The binder, a nanobody, covers a surface built mostly from loops on a DUF6916 domain-containing protein from an unclassified Caulobacter. Nonpolar side chains lie there beside aspartates and exposed backbone, with a more polar stretch nearby. All structures and binding outcomes described here are computed predictions, with no affinity measurements behind them.

Target sequence: MTLELTADLFDGHVGQTFRVGGVDLTLVLTAVERRAMQAWEAEITSRPPFTLMFRGPADAILPEGLRTLEAEGGPAYDLYIIPTHTPSTAHQNYQAVFN

Starting nanobody sequence: QVQLQESGGGLVQAGGSLRLSCAASGHTSSILVVGWFRQAPGKEREFVGAIIWSDGRTSYADSVKDRFTISRDNAKNTVYLEMNNLKPEDTAVYYCAANVGEFVRLKNREPYDYWGQGTQVTVSS

In silico complex, binder last:
Amino acid sequence: MTLELTADLFDGHVGQTFRVGGVDLTLVLTAVERRAMQAWEAEITSRPPFTLMFRGPADAILPEGLRTLEAEGGPAYDLYIIPTHTPSTAHQNYQAVFN
Amino acid sequence: QVQLQESGGGLVQAGGSLRLSCAASGHTSSILVVGWFRQAPGKEREFVGAIIWSDGRTSYADSVKDRFTISRDNAKNTVYLEMNNLKPEDTAVYYCAANVGEFVRLKNREPYDYWGQGTQVTVSS
Repeated sequence: MTLELTADLFDGHVGQTFRVGGVDLTLVLTAVERRAMQAWEAEITSRPPFTLMFRGPADAILPEGLRTLEAEGGPAYDLYIIPTHTPSTAHQNYQAVFN
Repeated sequence: QVQLQESGGGLVQAGGSLRLSCAASGHTSSILVVGWFRQAPGKEREFVGAIIWSDGRTSYADSVKDRFTISRDNAKNTVYLEMNNLKPEDTAVYYCAANVGEFVRLKNREPYDYWGQGTQVTVSS
């Protein structure tokens, strides 16, 4: 069985808490954002591009890197996570980008 | 390697203000967080506040929130601690510290790899 990472796979996880492997940190998946495929991209990939949006606590920061994120009671995913500019003092945001 | 040097400490009357500086040198592009800590005689070193290097977001200990402000000057690789409405209980040696590229809970001391030598702040009543 081949697991394929597509935007549709993550729609059911929106609002769920994910544990980050190896560190004491949890993130919430807040959105799956789909981007329209540009013409040049259609020549080199069939997967529509998407971005996973995560929210974490303001009192911690996880640097950019490949992370194992495990949904509560669900599967674990290996995602490349990037901390993003977060103007709010209430949380720290992260993204995983799939182009 | 990152080197940190604090400056700006001194003697100040209660209700007064001071600005501390933390100048960073060396491999400063690897810095993720700069934190300020303080240690009063006979006490444990405690968190004061921190700034995320990349976006300038700050976090503060409750005891100094609304009185202390952390900022940075990227051109000078310098972080500032602006301390206002100082109280005698703020008397301590103040340290800046840097985390370089690993997960950090901002208030925890363990993830900070590099520390300055400290600067004394004395608040007289």

Numbering is sequential along each chain and follows no antibody scheme. In the starting design, the binder's CDR3 lies along the target's D59–L62 loop and reaches V23, D24 and L25. CDR1 touches target I61 and P63, while CDR2 meets A58, I61, H85 and Q92. All substitutions are in the binder. Each mutant is made from, and compared with, the best design so far.

## Mutant 1

F103M+R105K+L106M, all in CDR3, is predicted to bind more weakly than the starting design and is set aside. Binder F103 originally rests against target V23, L25, A60, I61 and L62. R105 forms a salt bridge with target D59 and a hydrogen bond to the D24 backbone, and L106 pairs backbone to backbone with D59. The mutant has no reliable modelled position. Flexible methionine may fill the nonpolar site less well than a ring, but the three effects cannot be separated.

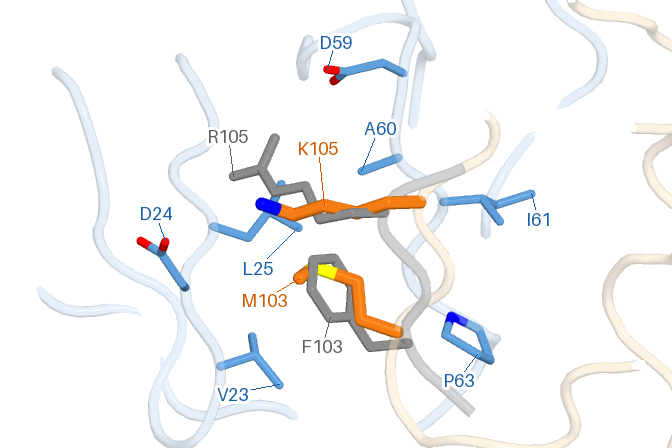
F103M and R105K near target V23, D24, L25 and D59, with old side chains gray, new ones orange and target residues blue. Throughout, dashed lines are the polar contacts of just the one model drawn; only those that persist from model to model count as bonds in the text.

## Mutant 2

Weaker binding is also predicted for F103W+R105L, so the starting design stays. Tryptophan is bulkier than the phenylalanine it replaces, and leucine cannot reproduce the arginine's polar bonds to target D24 and D59. Either could matter, but the complex is too uncertain to show new contacts.

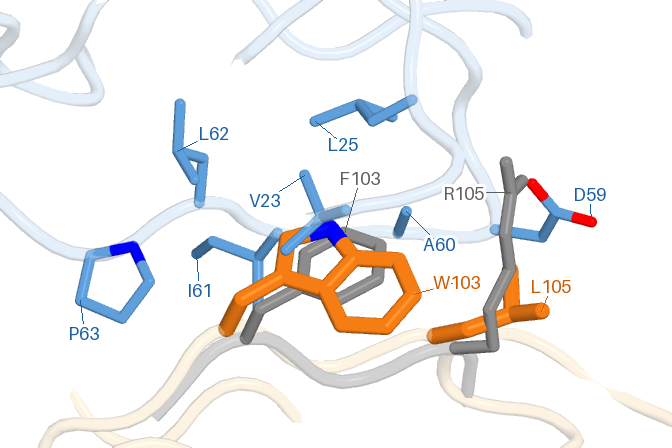
F103W and R105L beside target V23, L25, D59 and A60.

## Mutant 3

L32F, in CDR1, is predicted to bind more tightly and becomes the best design so far. The leucine touches target I61 and P63, and the phenylalanine keeps both while adding L62. The larger, flat side chain probably covers this nonpolar stretch of loop more completely.

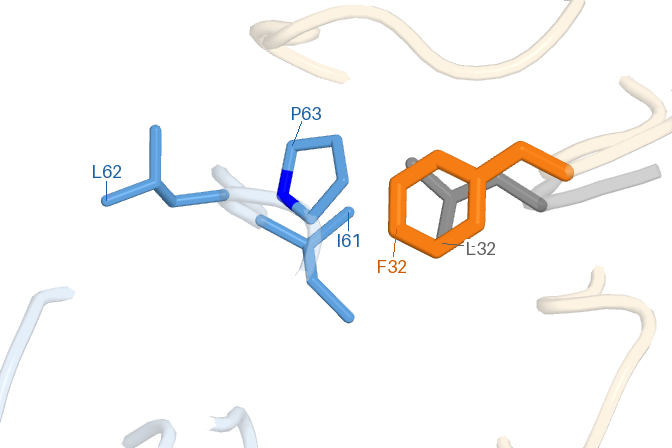
L32F against target I61, L62 and P63.

## Mutant 4

With R57S in CDR2, the design is predicted to bind much more weakly, and arginine is retained. Binder R57 hydrogen-bonds to target Q92 and the backbone of A58. No dependable binding arrangement emerges with serine, which is probably too short to reach these partners.

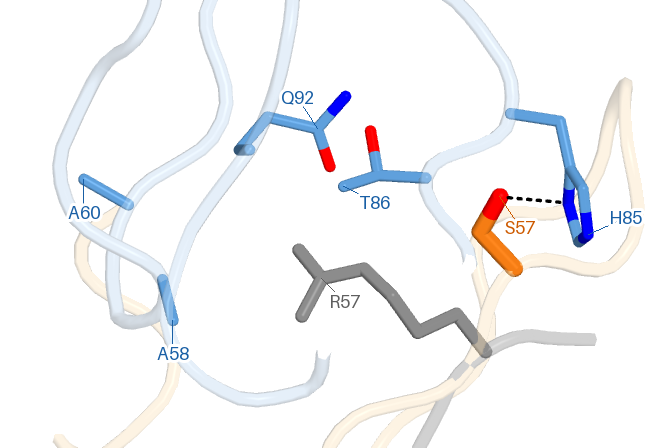
R57S near target A58, H85, T86 and Q92.

## Mutant 5

S54F+R105Y+L106I is predicted to bind more tightly, and all three substitutions are carried forward. In CDR2, S54 has no lasting contact, whereas F54 lies against target P83 and T84. Neighbouring binder D55 also gains a hydrogen bond to target H85.

In CDR3, Y105 gives up the salt bridge with target D59, keeps the D24 backbone bond and the A60 contact, and adds a hydrogen bond to the D24 side chain. I106 preserves the backbone pairing with D59. No substitution can be credited alone, but the salt bridge appears dispensable in this combination.

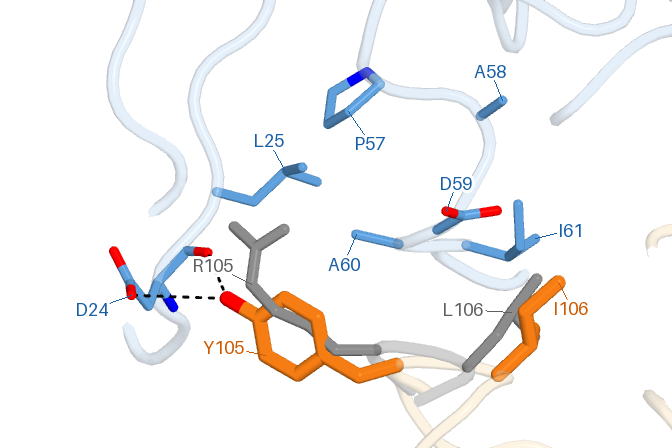
R105Y and L106I beside target D24, A58, D59 and A60.

## Mutant 6

Predicted binding is much weaker for F32L+F54S+D55G, which is discarded. It removes the rings that cover target I61–P63 and P83–T84, along with the aspartate that hydrogen-bonds to H85 and the T86 backbone. The binder can no longer be placed with confidence, plausibly because CDR1 and CDR2 lose support together.

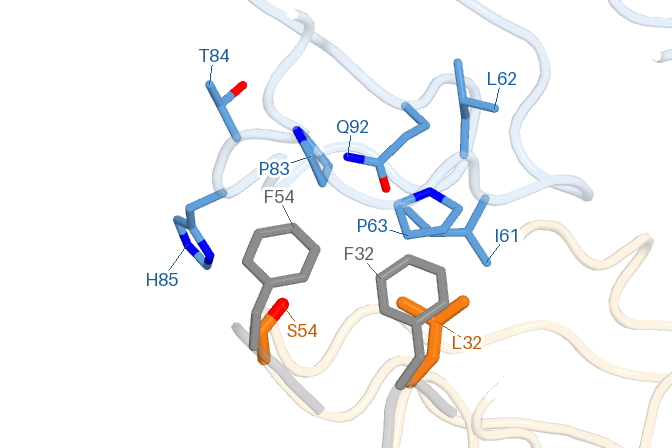
F32L and F54S near target I61, L62, P63, P83 and T84.

## Mutant 7

F32V+F54I is predicted to bind far more weakly and is not kept. Both positions stay hydrophobic, yet the model finds no settled orientation on the target. Shorter, β-branched side chains may be unable to cover target I61–P63 and P83–T84 as the rings do.

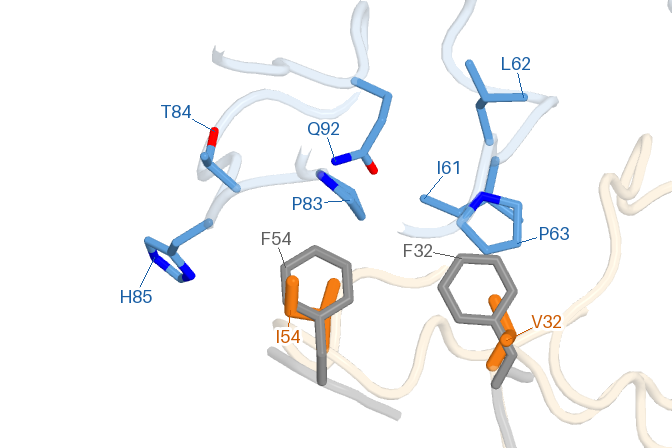
F32V and F54I near target I61, P63, P83 and T84.

## Mutant 8

The combination F32Y+D55N+F103W is also predicted to bind far more weakly, leaving mutant 5 in place. It adds a hydroxyl beside target I61–P63, removes the negative charge next to H85 and enlarges the ring facing V23 and L25. With the modelled complex unreliable, the loss cannot be traced to any one of these.

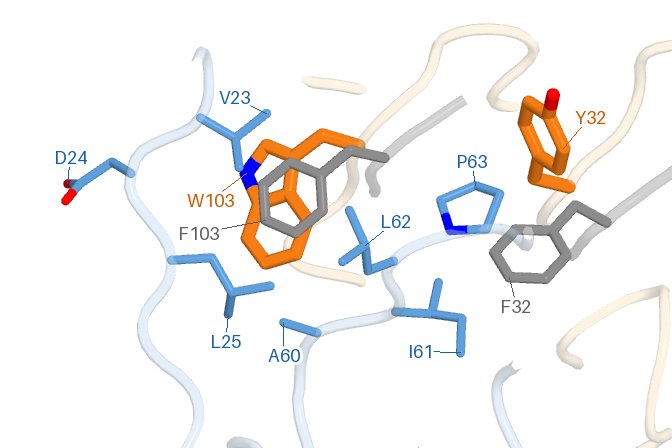
F103W and F32Y beside target V23, L25, I61, L62 and P63.

## Mutant 9

Tighter binding is predicted for R57K+P111D, which becomes the best design so far. Binder R57 bonds to target Q92 and the A58 backbone. K57 instead rests on T86 and hydrogen-bonds to the backbone of T86, S88 and H91, a site that may suit its compact ammonium group. Position 111, in CDR3, makes no persistent contact as either residue. The lysine offers the visible explanation, although an indirect effect of D111 is possible.

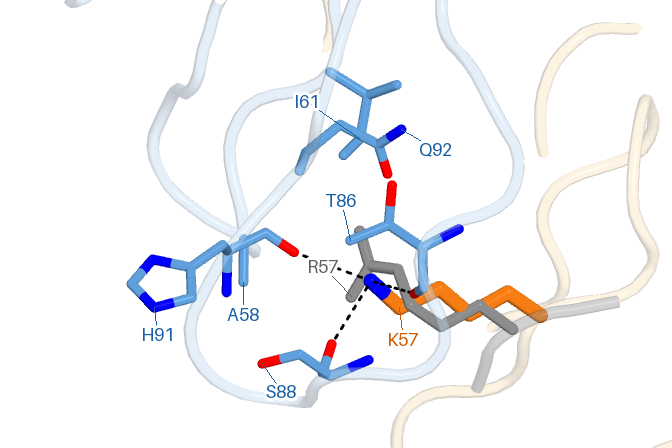
R57K among target A58, T86, S88, H91 and Q92.

## Mutant 10

G56D+K57R+V104I is predicted to bind about as tightly as mutant 9, which is retained. The restored arginine trades the lysine's backbone bonds for the earlier ones to target A58 and Q92. D56, in CDR2, stays clear of the target, and I104, in CDR3, keeps the valine's backbone bond to I61. Binder K107 gains a salt bridge with target D59. Gains and losses may cancel, or either long basic residue may serve at position 57.

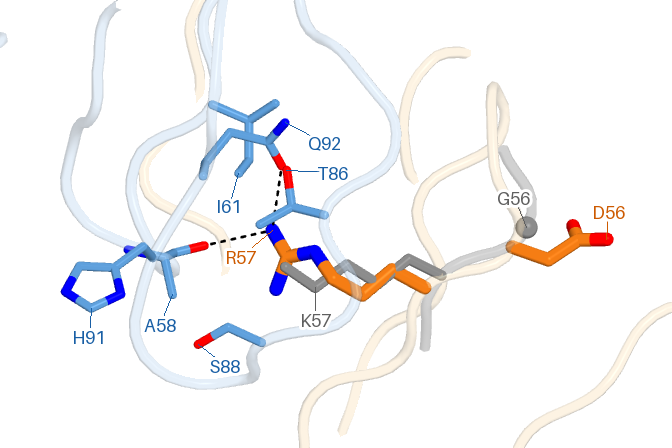
K57R and G56D near target A58, T86, S88, H91 and Q92.

## Mutant 11

F54Y alone is predicted to bind more weakly, so phenylalanine stays. The tyrosine still touches target P83 and gains a hydrogen bond to Q92, but loses contact with T84. The new bond apparently does not repay the lost packing or the cost of taking a hydroxyl out of water.

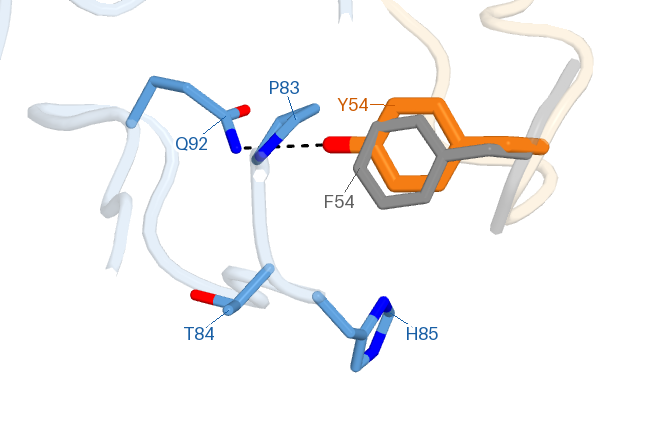
F54Y beside target P83, T84, H85 and Q92.

## Mutant 12

The single substitution F32Y is likewise predicted to bind more weakly and is dropped. Y32 contacts target I61 and P63 but no longer L62, and it forms no hydrogen bond to the target. Binder V104 and Y105 gain packing on I61 and D59, respectively, without making up the difference. The hydroxyl may keep the ring from seating fully on this loop.

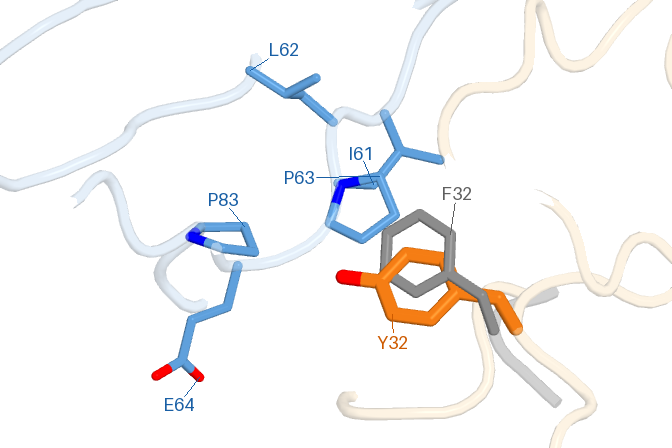
F32Y against target I61, L62 and P63.

## Mutant 13

For F32P+G101S+F103V, the prediction is much weaker binding, and none of the three is kept. P32 retains only target P63. V103 touches V23 and L62 but loses L25, A60 and I61. Position 101, in CDR3, only grazes P63 as either glycine or serine. Binder F54, V104 and Y105 pick up contacts with target H85, I61 and D59, respectively, but shrinking both rings probably leaves too much nonpolar surface uncovered.

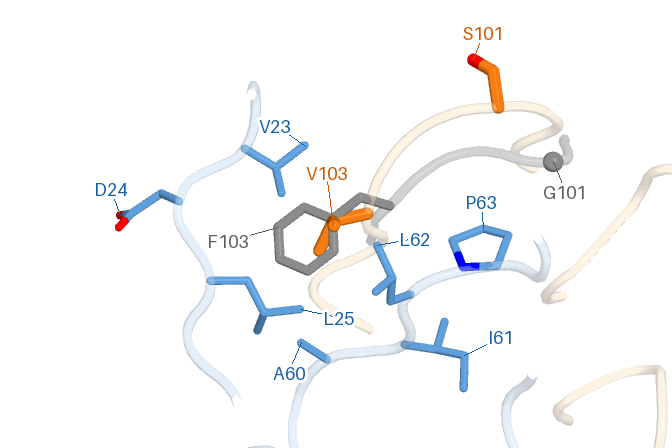
F103V and G101S near target V23, L25, A60, I61, L62 and P63.

## Mutant 14

F32Y+D55Y is predicted to bind much more weakly and is set aside. Y32 again misses target L62. Y55 still lies against H85 but lacks the aspartate's hydrogen bond, and binder F54 loses target T84. Binder K57 gains a bond to Q92 and Y105 a contact with D59. Because the drop exceeds that for F32Y alone, D55Y appears to carry its own cost, perhaps by crowding CDR2 as well as removing the bond.

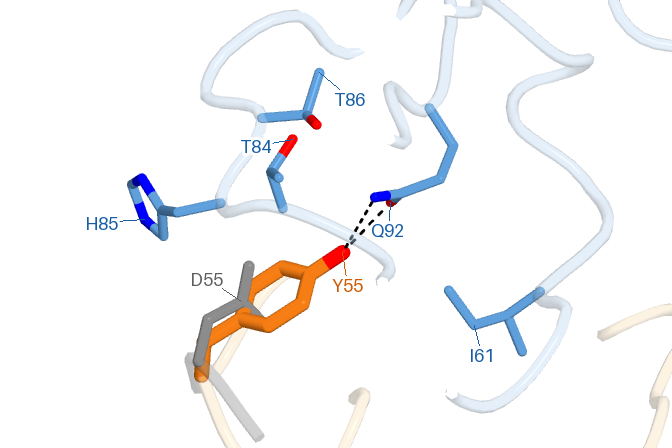
D55Y near target T84, H85, T86 and Q92.

## Mutant 15

The design carrying F32L+E102D+I106L is predicted to bind more weakly, so mutant 9 stands. In CDR3, E102 only brushes target I61 and P63, whereas D102 forms a salt bridge with R67. L106 keeps the D59 backbone pairing, and binder K57 and Y105 gain contacts with target Q92 and D59, respectively. L32, however, loses L62. This reverses the substitution in mutant 3 and is a likely source of the decline.

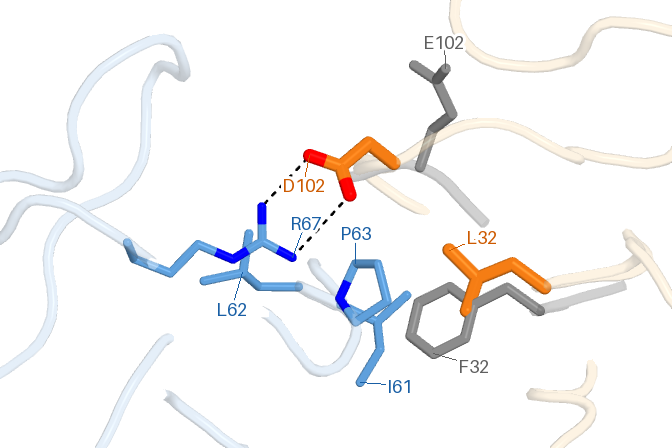
F32L and E102D near target I61, L62, P63 and R67.

## Mutant 16

E102G+V104I is predicted to bind more tightly and replaces mutant 9 as the best design so far. Direct contacts change little: G102 skims target I61 and P63, and I104 keeps the backbone bond to I61. Nearby, binder F103 gains packing on target D24, and Y105 on D59. Glycine may let CDR3 settle closer, or removing a negative charge may help near this acidic surface. The contacts do not resolve the cause, and neither substitution is tested alone.

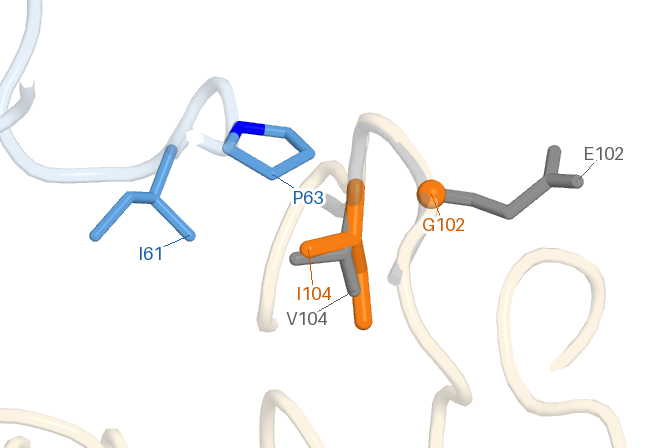
V104I and E102G beside target I61 and P63.

## Mutant 17

With F54I+G101M, the nanobody is predicted to bind more weakly, and neither substitution is kept. Binder F54 spans target I61, P83 and T84, whereas I54 makes only marginal contact with P83. M101, despite its length, touches P63 as lightly as glycine does. Loss of the ring's packing is the likelier cause.

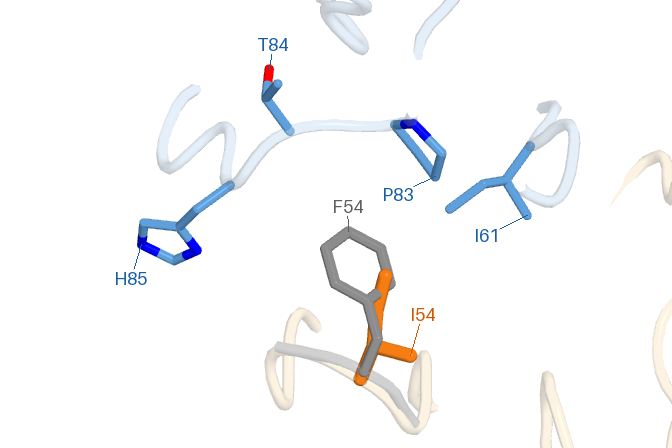
F54I near target I61, P83, T84 and H85.

## The final design and the target's preferences

The best design overall is mutant 16, which carries L32F+S54F+R57K+E102G+V104I+R105Y+L106I+P111D. It is predicted to bind much more tightly than the starting design, and its interface is modelled with confidence.

Final nanobody sequence: QVQLQESGGGLVQAGGSLRLSCAASGHTSSIFVVGWFRQAPGKEREFVGAIIWFDGKTSYADSVKDRFTISRDNAKNTVYLEMNNLKPEDTAVYYCAANVGGFIYIKNREDYDYWGQGTQVTVSS

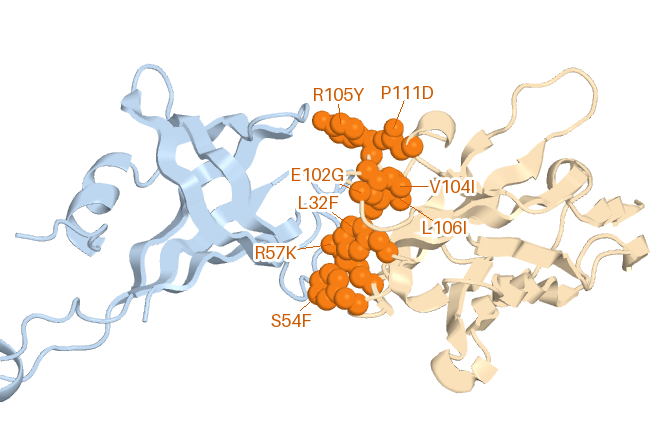
The whole final complex, with the target pale blue, the binder pale orange and side chains that differ from the start as orange spheres.

The predictions favor phenylalanine at three binder positions around target I61, which binder I52 also touches. F32 covers I61–P63, F54 reaches P83 and T84, and F103 fills the site formed by V23–L25 and A60–L62. The evidence for F103 is less direct, since it is only ever replaced alongside other residues.

At the polar edge, the predictions favor aspartate at binder position 55, bonded to target H85, and a long basic side chain at 57, where lysine reaches the backbone of T86, S88 and H91. In CDR3, positions 104 and 106 pair through their backbones with target I61 and D59, and both accommodate isoleucine. Tyrosine at 105 bonds to the D24 backbone, and glycine is accepted at 102.

The predictions disfavor smaller side chains in place of the three rings, tyrosine at 32, 54 or 55, and serine at 57. An added hydrogen bond or salt bridge does not improve predicted binding in the mutants that also give up packing at 32 or 54.